The binder, an antibody Fv, covers a surface of β-strands and adjoining loops on a C-type lysozyme inhibitor domain-containing protein from Rhodobacterales. Polar and charged side chains are interspersed there with small hydrophobic patches. All structures and binding outcomes described here are computational predictions, and none has been measured.

Target sequence: MRFVSSIAITVALASAASADVSFSLGFDTEDMTIRTIEYECDEGQPFVVHYFTSESDVLALVPVDEDHRVFVNVVSASGARYVSGRYEWWTKGENVTLTDTIKEESLLQCTPKNE

Starting design: VH: EVQLLESGGGLVQPGGSLRLSCAASGFPIFAFQMMWVRQAPGKGLEWVSSIHRAGGSTFYADTVKGRFTISRDNSKNTLYLQMNSLRAEDTAVYYCARLRGITPEDGEYWGQGTLVTVSS VL: QSALTQPASVSGSPGQSITISCTGTSSDIGGTNDVSWYQQHPGKAPKLMIYDVSWRASGVSNRFSGSKSGNTASLTISGLQAEDEADYYCSSAIGDTGHVFGTGTKVTVL

Modelled complex:
């Protein structure tokens, strides 16, 4: 069986100096979990992260510097670690961080706002 | 709600094989990193093996590498540990554990363990 | 990969504070914040108490606190109670892929 259902997720990327760009993601899987979590951080406004988990793919959509970036889950000894280029989004329960791995510095320290 | 139930332990002779199972309920097993940890009678904890979420990269302690294989079956929501070429020092209670997920609600859970005895 | 070193036993009276040390090297304790503490009562599975050096797991009393200095992590139990009598294990990540546990400490409440 090739397909049972497809979920198309459209992420609109807005550029400050150019035309809007959008793309969509389709998942060809019988099982997929989508979780949406709002975060409150030590600076900036609260923002939302979308987590997508299937049998083959584990992704997060994280706002970074007014951009929405696709982060890919990578191996970690603890928590859930996601990377996108130089950025790392690492969730360890209530201890959640956004890090610039080139500068080796924490950009945000966040906590899930769910309750 | 989240439960992990190990099974398949028992008495086996040195050089024998045994397959442990860890039946998971309350969460999809592919979404979490899972591990096996063992504890010899009267001794401390020893990490044995881990399997990463989704794509399933696997990792092993040096003491079991080449003899043990971790795997999972997502359709049965079950984690496995295939143990070959068993030795007396493999005698232990084997725990299945789910490591923390994305949120505080995705906590770490351990099963109650299954005893493996390797004795002639 | 050598086990992390813990004292074999620590004791205290009800209401006192005790501290359990966990000593490793720069490649495990000193080089990572992936340090955890587990409580294990007889016949039971381990329970995660502290993760990431100092963060309490959900439902864990604030009497439990963790810290790290150099190659030594510490678990402090304040206001010691009878139910705190158990074995305690520290653990640390080995790179991104594995774990090492400490030798274990039996806590006795006098």

Residues are numbered sequentially along each chain rather than by an antibody scheme. Binder residues are labelled heavy or light, and all others belong to the target. Each variant is compared with the parent, the best design up to that point.

## Heavy A31Q and E105S

The first variant combines heavy A31Q and E105S, and predicted binding is stronger. In CDR-H1, heavy A31 only grazes target T53, whereas the longer glutamine packs against T33 and hydrogen-bonds to it. Heavy 105, in CDR-H3, stays peripheral, trading a glancing contact with N114 for one with R35. The new hydrogen bond may help, but the two contributions cannot be separated. This variant becomes the parent.

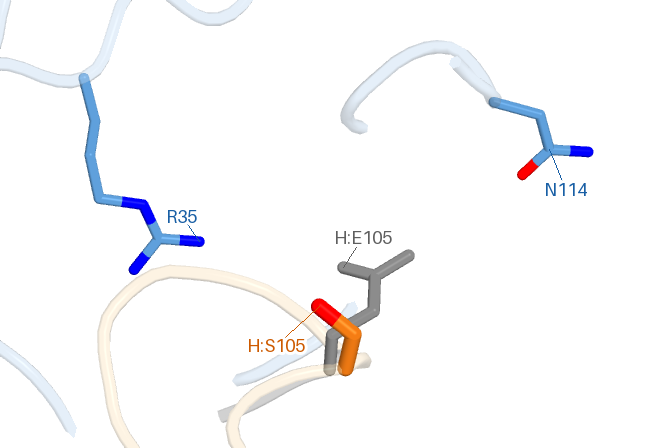
Heavy E105S near target R35 and N114, with the old side chain in gray, the new one in orange and target residues in blue. These views use one predicted model apiece and draw its polar contacts as dashes; some don't hold up in repeat predictions, and the text doesn't count them.

## Heavy F59I and S105R

With heavy F59I and S105R, the predicted effect is strongly negative. No reliable pose emerges. In the parent, heavy F59 rests on target V75 and heavy S105 lies near R35. Losing the aromatic ring or bringing two arginines together could each be responsible.

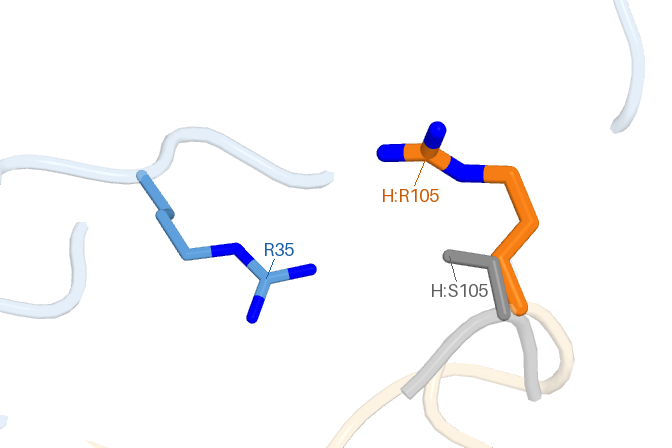
Heavy S105R beside target R35.

## Heavy F30Y and Q31S

Heavy F30Y together with Q31S leaves predicted binding about the same. The tyrosine keeps the phenylalanine's packing on target T53, S54 and E55, though not on D31. The serine gives up the hydrogen bond to T33, which suggests that this bond is dispensable. The parent stays.

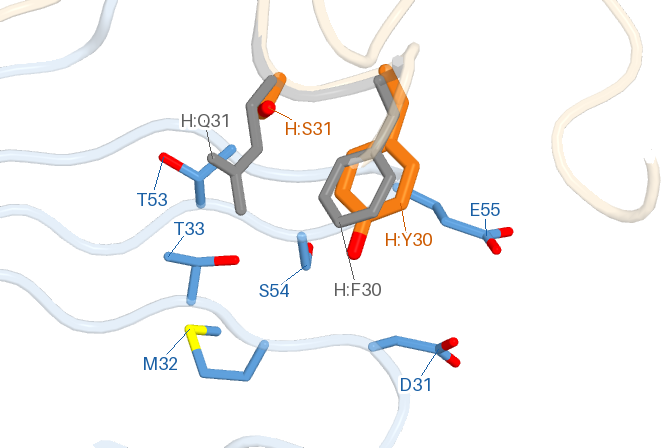
Heavy F30Y and Q31S with target D31, T33, T53, S54 and E55.

## Heavy F30Y

On its own, heavy F30Y comes out level in the prediction. The ring still lies on target T53, S54 and E55, and a hydrogen bond to the D31 backbone replaces packing on that residue. Either aromatic side chain appears to serve, and the parent keeps phenylalanine.

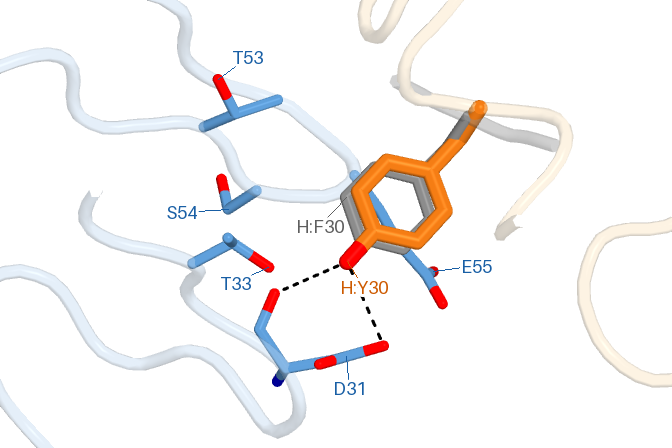
Heavy F30Y with target D31, T53, S54 and E55.

## Light D34T and D96E

The pairing of light D34T and D96E comes out behind in the prediction. In CDR-L1, light D34 hydrogen-bonds to both the side chain and backbone of target S78, whereas threonine merely packs there. In CDR-L3, light E96 keeps the backbone hydrogen bond to A77 but loses the salt bridge to R81. Light H99 also loses its hydrogen bond to A77. A poorer polar fit to this loop is a plausible cause.

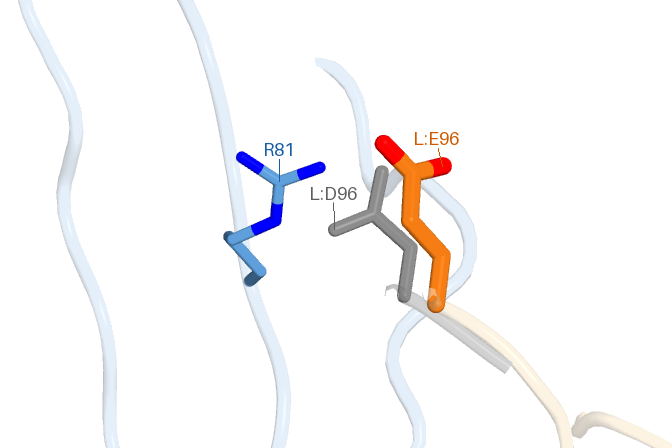
Light D96E and target R81.

## Heavy D106N and light Y51G

Predicted binding is far weaker with heavy D106N and light Y51G, and the complex cannot be modelled with confidence. The first mutation removes the charge that pairs with target R35. The second removes a framework tyrosine that packs on G93 and hydrogen-bonds to the E94 backbone. Either loss, or both, may matter.

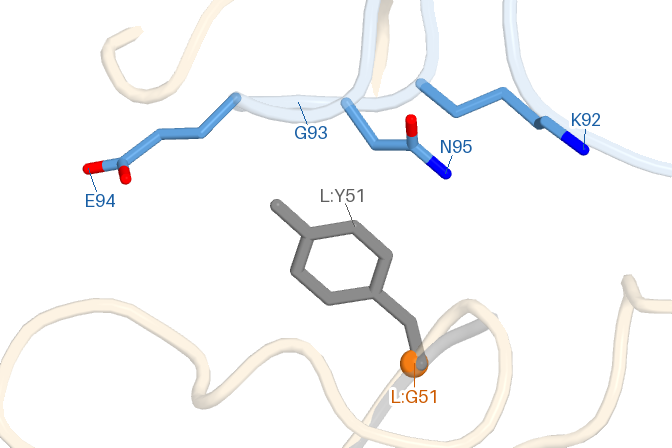
Light Y51G, laid onto the parent's pose, with target K92, G93, E94 and N95.

## Heavy A54P

Heavy A54P has a neutral predicted effect. In CDR-H2, the alanine packs on target S56, while proline only brushes V58 and N73. Neighbouring heavy R53 leaves G79 and A80 and hydrogen-bonds to Y82. These exchanges seem to balance, and the parent is retained.

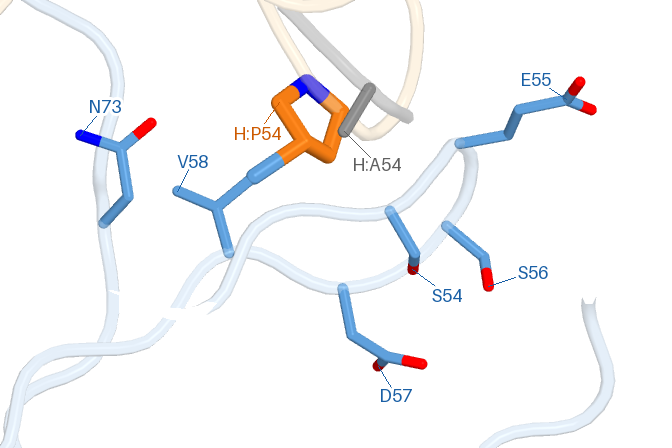
Heavy A54P near target S56, V58 and N73.

## Heavy G101S and light D34S

Combining heavy G101S with light D34S puts the variant far behind in the prediction. It has no dependable pose. Heavy G101 lies near target T91 and G93, where a side chain might crowd the interface or alter the shape of CDR-H3. Light S34 lacks the carboxylate that engages S78. Both replacements of light D34 accompany a setback, although neither is tested alone.

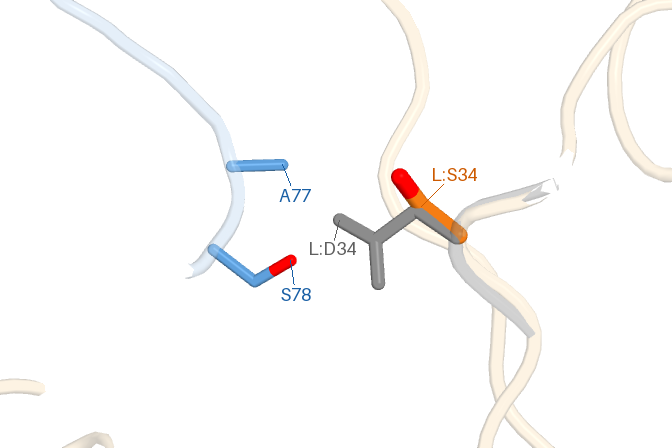
Light D34S, laid onto the parent's pose, with target A77 and S78.

## Heavy R53F and light D52Y

For heavy R53F with light D52Y, predicted binding is much weaker. Heavy R53 packs on target V58 and A80 and hydrogen-bonds to the G79 backbone, while phenylalanine packs on V58 and N73. In CDR-L2, the tyrosine still touches K92 but forfeits the aspartate's salt bridge to it and hydrogen bond to N95. Heavy T103 also loses its hydrogen bond to R35. Leaving K92 without this charged partner may be costly, though the rigid ring at heavy 53 could contribute.

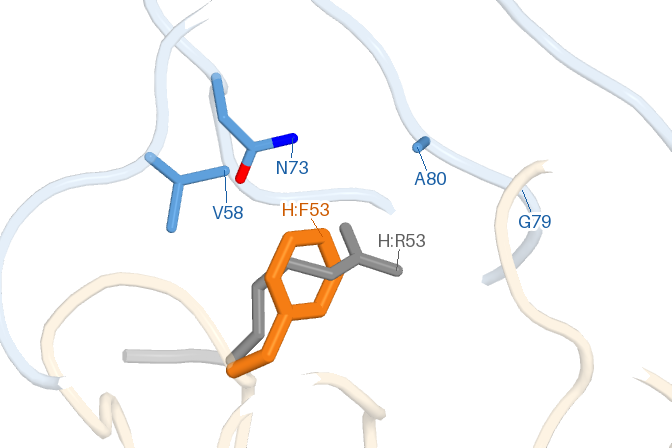
Heavy R53F with target V58, N73, G79 and A80.

## Heavy R100L

The predicted effect of heavy R100L is positive. The CDR-H3 arginine hydrogen-bonds to target S78, whereas leucine makes only faint contact with G79 and G93. The salt bridge between light D96 and R81 also disappears, so the contacts do not explain the gain. One possibility is that removing a positive charge near target K92 helps. This variant becomes the parent.

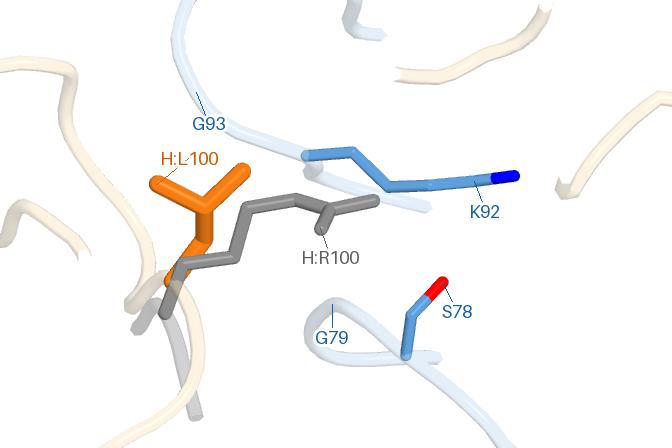
Heavy R100L among target S78, G79, K92 and G93.

## Heavy A54P in the new parent

In this background, heavy A54P makes no appreciable difference to predicted binding. Packing at this position shifts from target V58 to N73, heavy R53 again exchanges G79 and A80 for Y82, and light D96 regains R81. CDR-H2 seems to have several comparable arrangements, and the alanine stays.

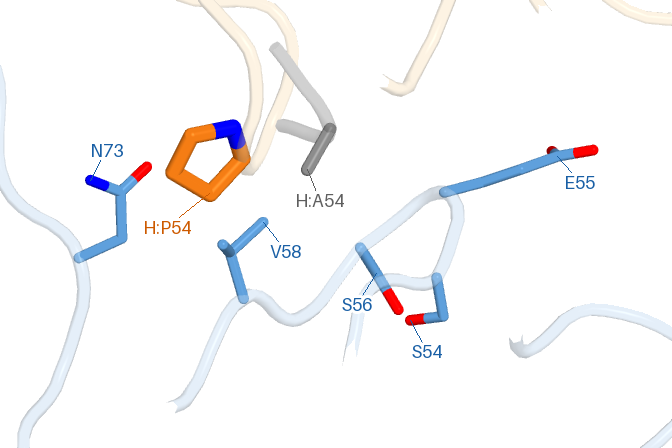
Heavy A54P with target V58 and N73.

## Heavy G55A and light D96G

Heavy G55A with light D96G comes out even in the prediction and is not carried forward. Heavy 55 goes from a marginal contact with target E55 to a backbone hydrogen bond. Light G96 preserves the main-chain hydrogen bond to A77, which requires no side chain. The aspartate, already without its R81 salt bridge in this parent, appears expendable.

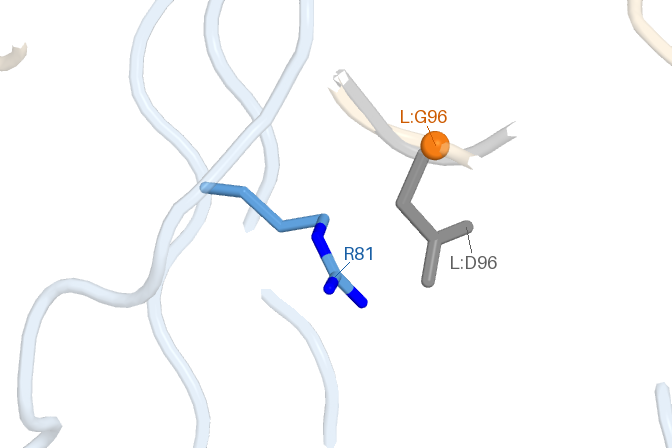
Light D96G near target R81.

## Light T97K

Predicted binding is essentially unchanged by light T97K. The threonine packs on target V75, while lysine only skims V75 and A77. Elsewhere, heavy N74 gains a hydrogen bond to E55 and light D96 pairs with R81, perhaps offsetting the lost packing. The parent remains.

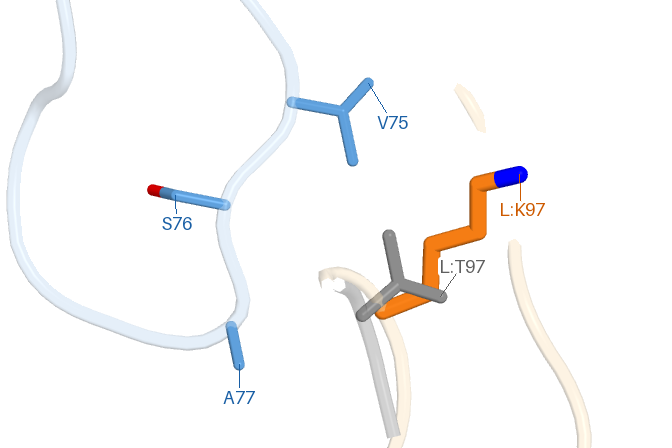
Light T97K beside target V75, S76 and A77.

## Heavy Q31A and A54V

With heavy Q31A and A54V, the predicted effect is neutral, so neither is kept. Heavy A31 loses the hydrogen bond to target T33. The valine extends packing from V58 alone to the stretch from E55 to V58, while heavy R53 moves off V58, G79 and A80 toward Y82. Either the changes compensate, or heavy Q31 contributes little.

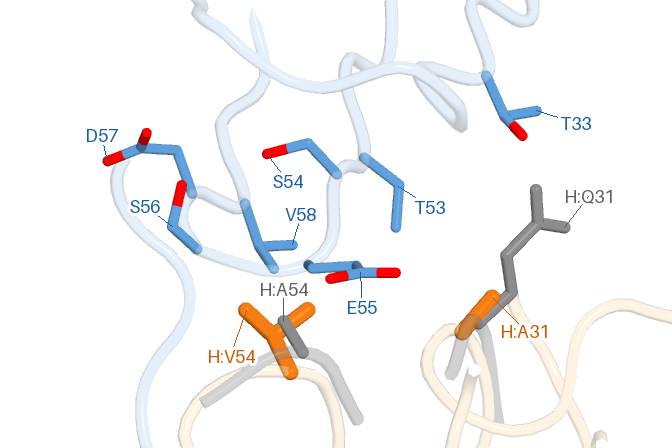
Heavy A54V and Q31A with target T33, T53, E55, S56, D57 and V58.

## Heavy F30Y in the new parent

Here heavy F30Y comes out neither ahead nor behind in the prediction. The ring packs on target T53, S54 and E55, losing the D31 contact without forming a hydrogen bond. The hydroxyl again seems to add nothing, and phenylalanine stays.

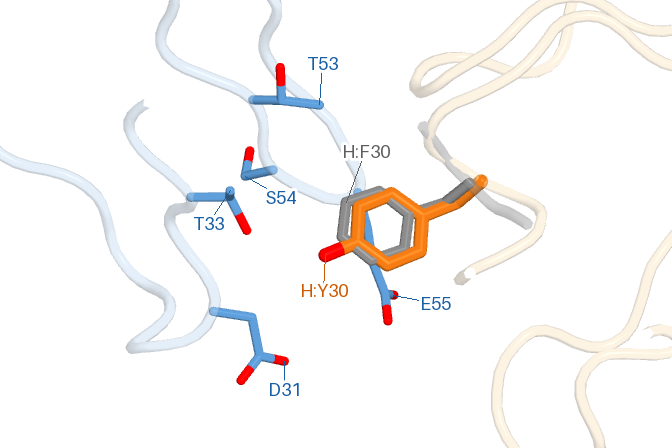
Heavy F30Y with target D31, T53, S54 and E55.

## Heavy R53M and L100Q

Heavy R53M together with L100Q comes out ahead in the prediction. The methionine packs on target V58 and N73, giving up the arginine's contacts with G79 and A80, and heavy A54 regains S56. Heavy Q100, like the leucine, makes only slight contacts, now including K92. Phenylalanine at heavy 53 reached the same residues in a much poorer variant, so either methionine's flexibility matters or light D52Y caused that setback. Neither new mutation can be credited alone, and both are kept.

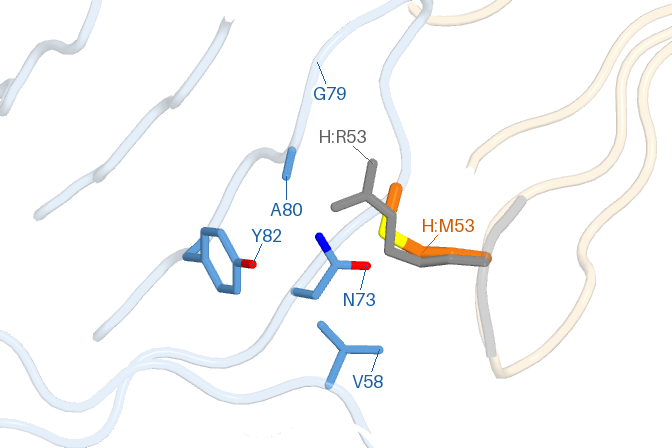
Heavy R53M with target V58, N73, G79, A80 and Y82.

## What the target asks of a binder

This last variant is the best overall, with a confidently modelled interface and predicted binding far stronger than at the start. It carries heavy A31Q, R53M, R100Q and E105S, with the light chain unchanged.

Final design: VH: EVQLLESGGGLVQPGGSLRLSCAASGFPIFQFQMMWVRQAPGKGLEWVSSIHMAGGSTFYADTVKGRFTISRDNSKNTLYLQMNSLRAEDTAVYYCARLQGITPSDGEYWGQGTLVTVSS VL: QSALTQPASVSGSPGQSITISCTGTSSDIGGTNDVSWYQQHPGKAPKLMIYDVSWRASGVSNRFSGSKSGNTASLTISGLQAEDEADYYCSSAIGDTGHVFGTGTKVTVL

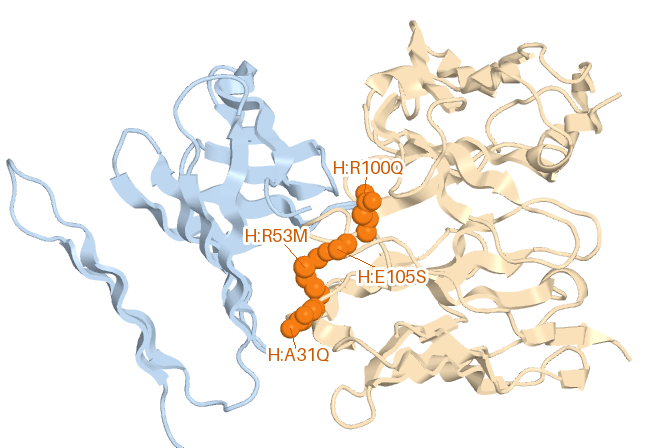
The final complex, with the target in pale blue, the binder in pale orange and side chains that differ from the start as orange spheres.

The predictions favor acidic partners for the target's basic residues: heavy D106 for R35, and light D34 and D52 for K92, with hydrogen bonds to S78 and N95 as well. They also favor aromatic packing, with heavy F30 or tyrosine on T53 to E55, heavy F59 on V75, and light Y51 along K92 to E94. Apart from heavy F30, these positions are altered only in pairs of mutations, so their individual importance is inferred. Heavy I102, T103 and P104 and light W55 supply further packing but remain untested.

The best-isolated preference is at heavy 100, where leucine is predicted to outperform arginine, and the final glutamine is likewise uncharged. The best design also has flexible, hydrophobic methionine at heavy 53 and small, neutral serine at heavy 105. Heavy 31, 54 and 55 and light 97 appear tolerant, as does light 96 provided its backbone meets A77. The predictions argue against removing the key carboxylates or aromatic rings and, more tentatively, against adding a side chain at heavy G101 or placing positive charge near target R35 or K92.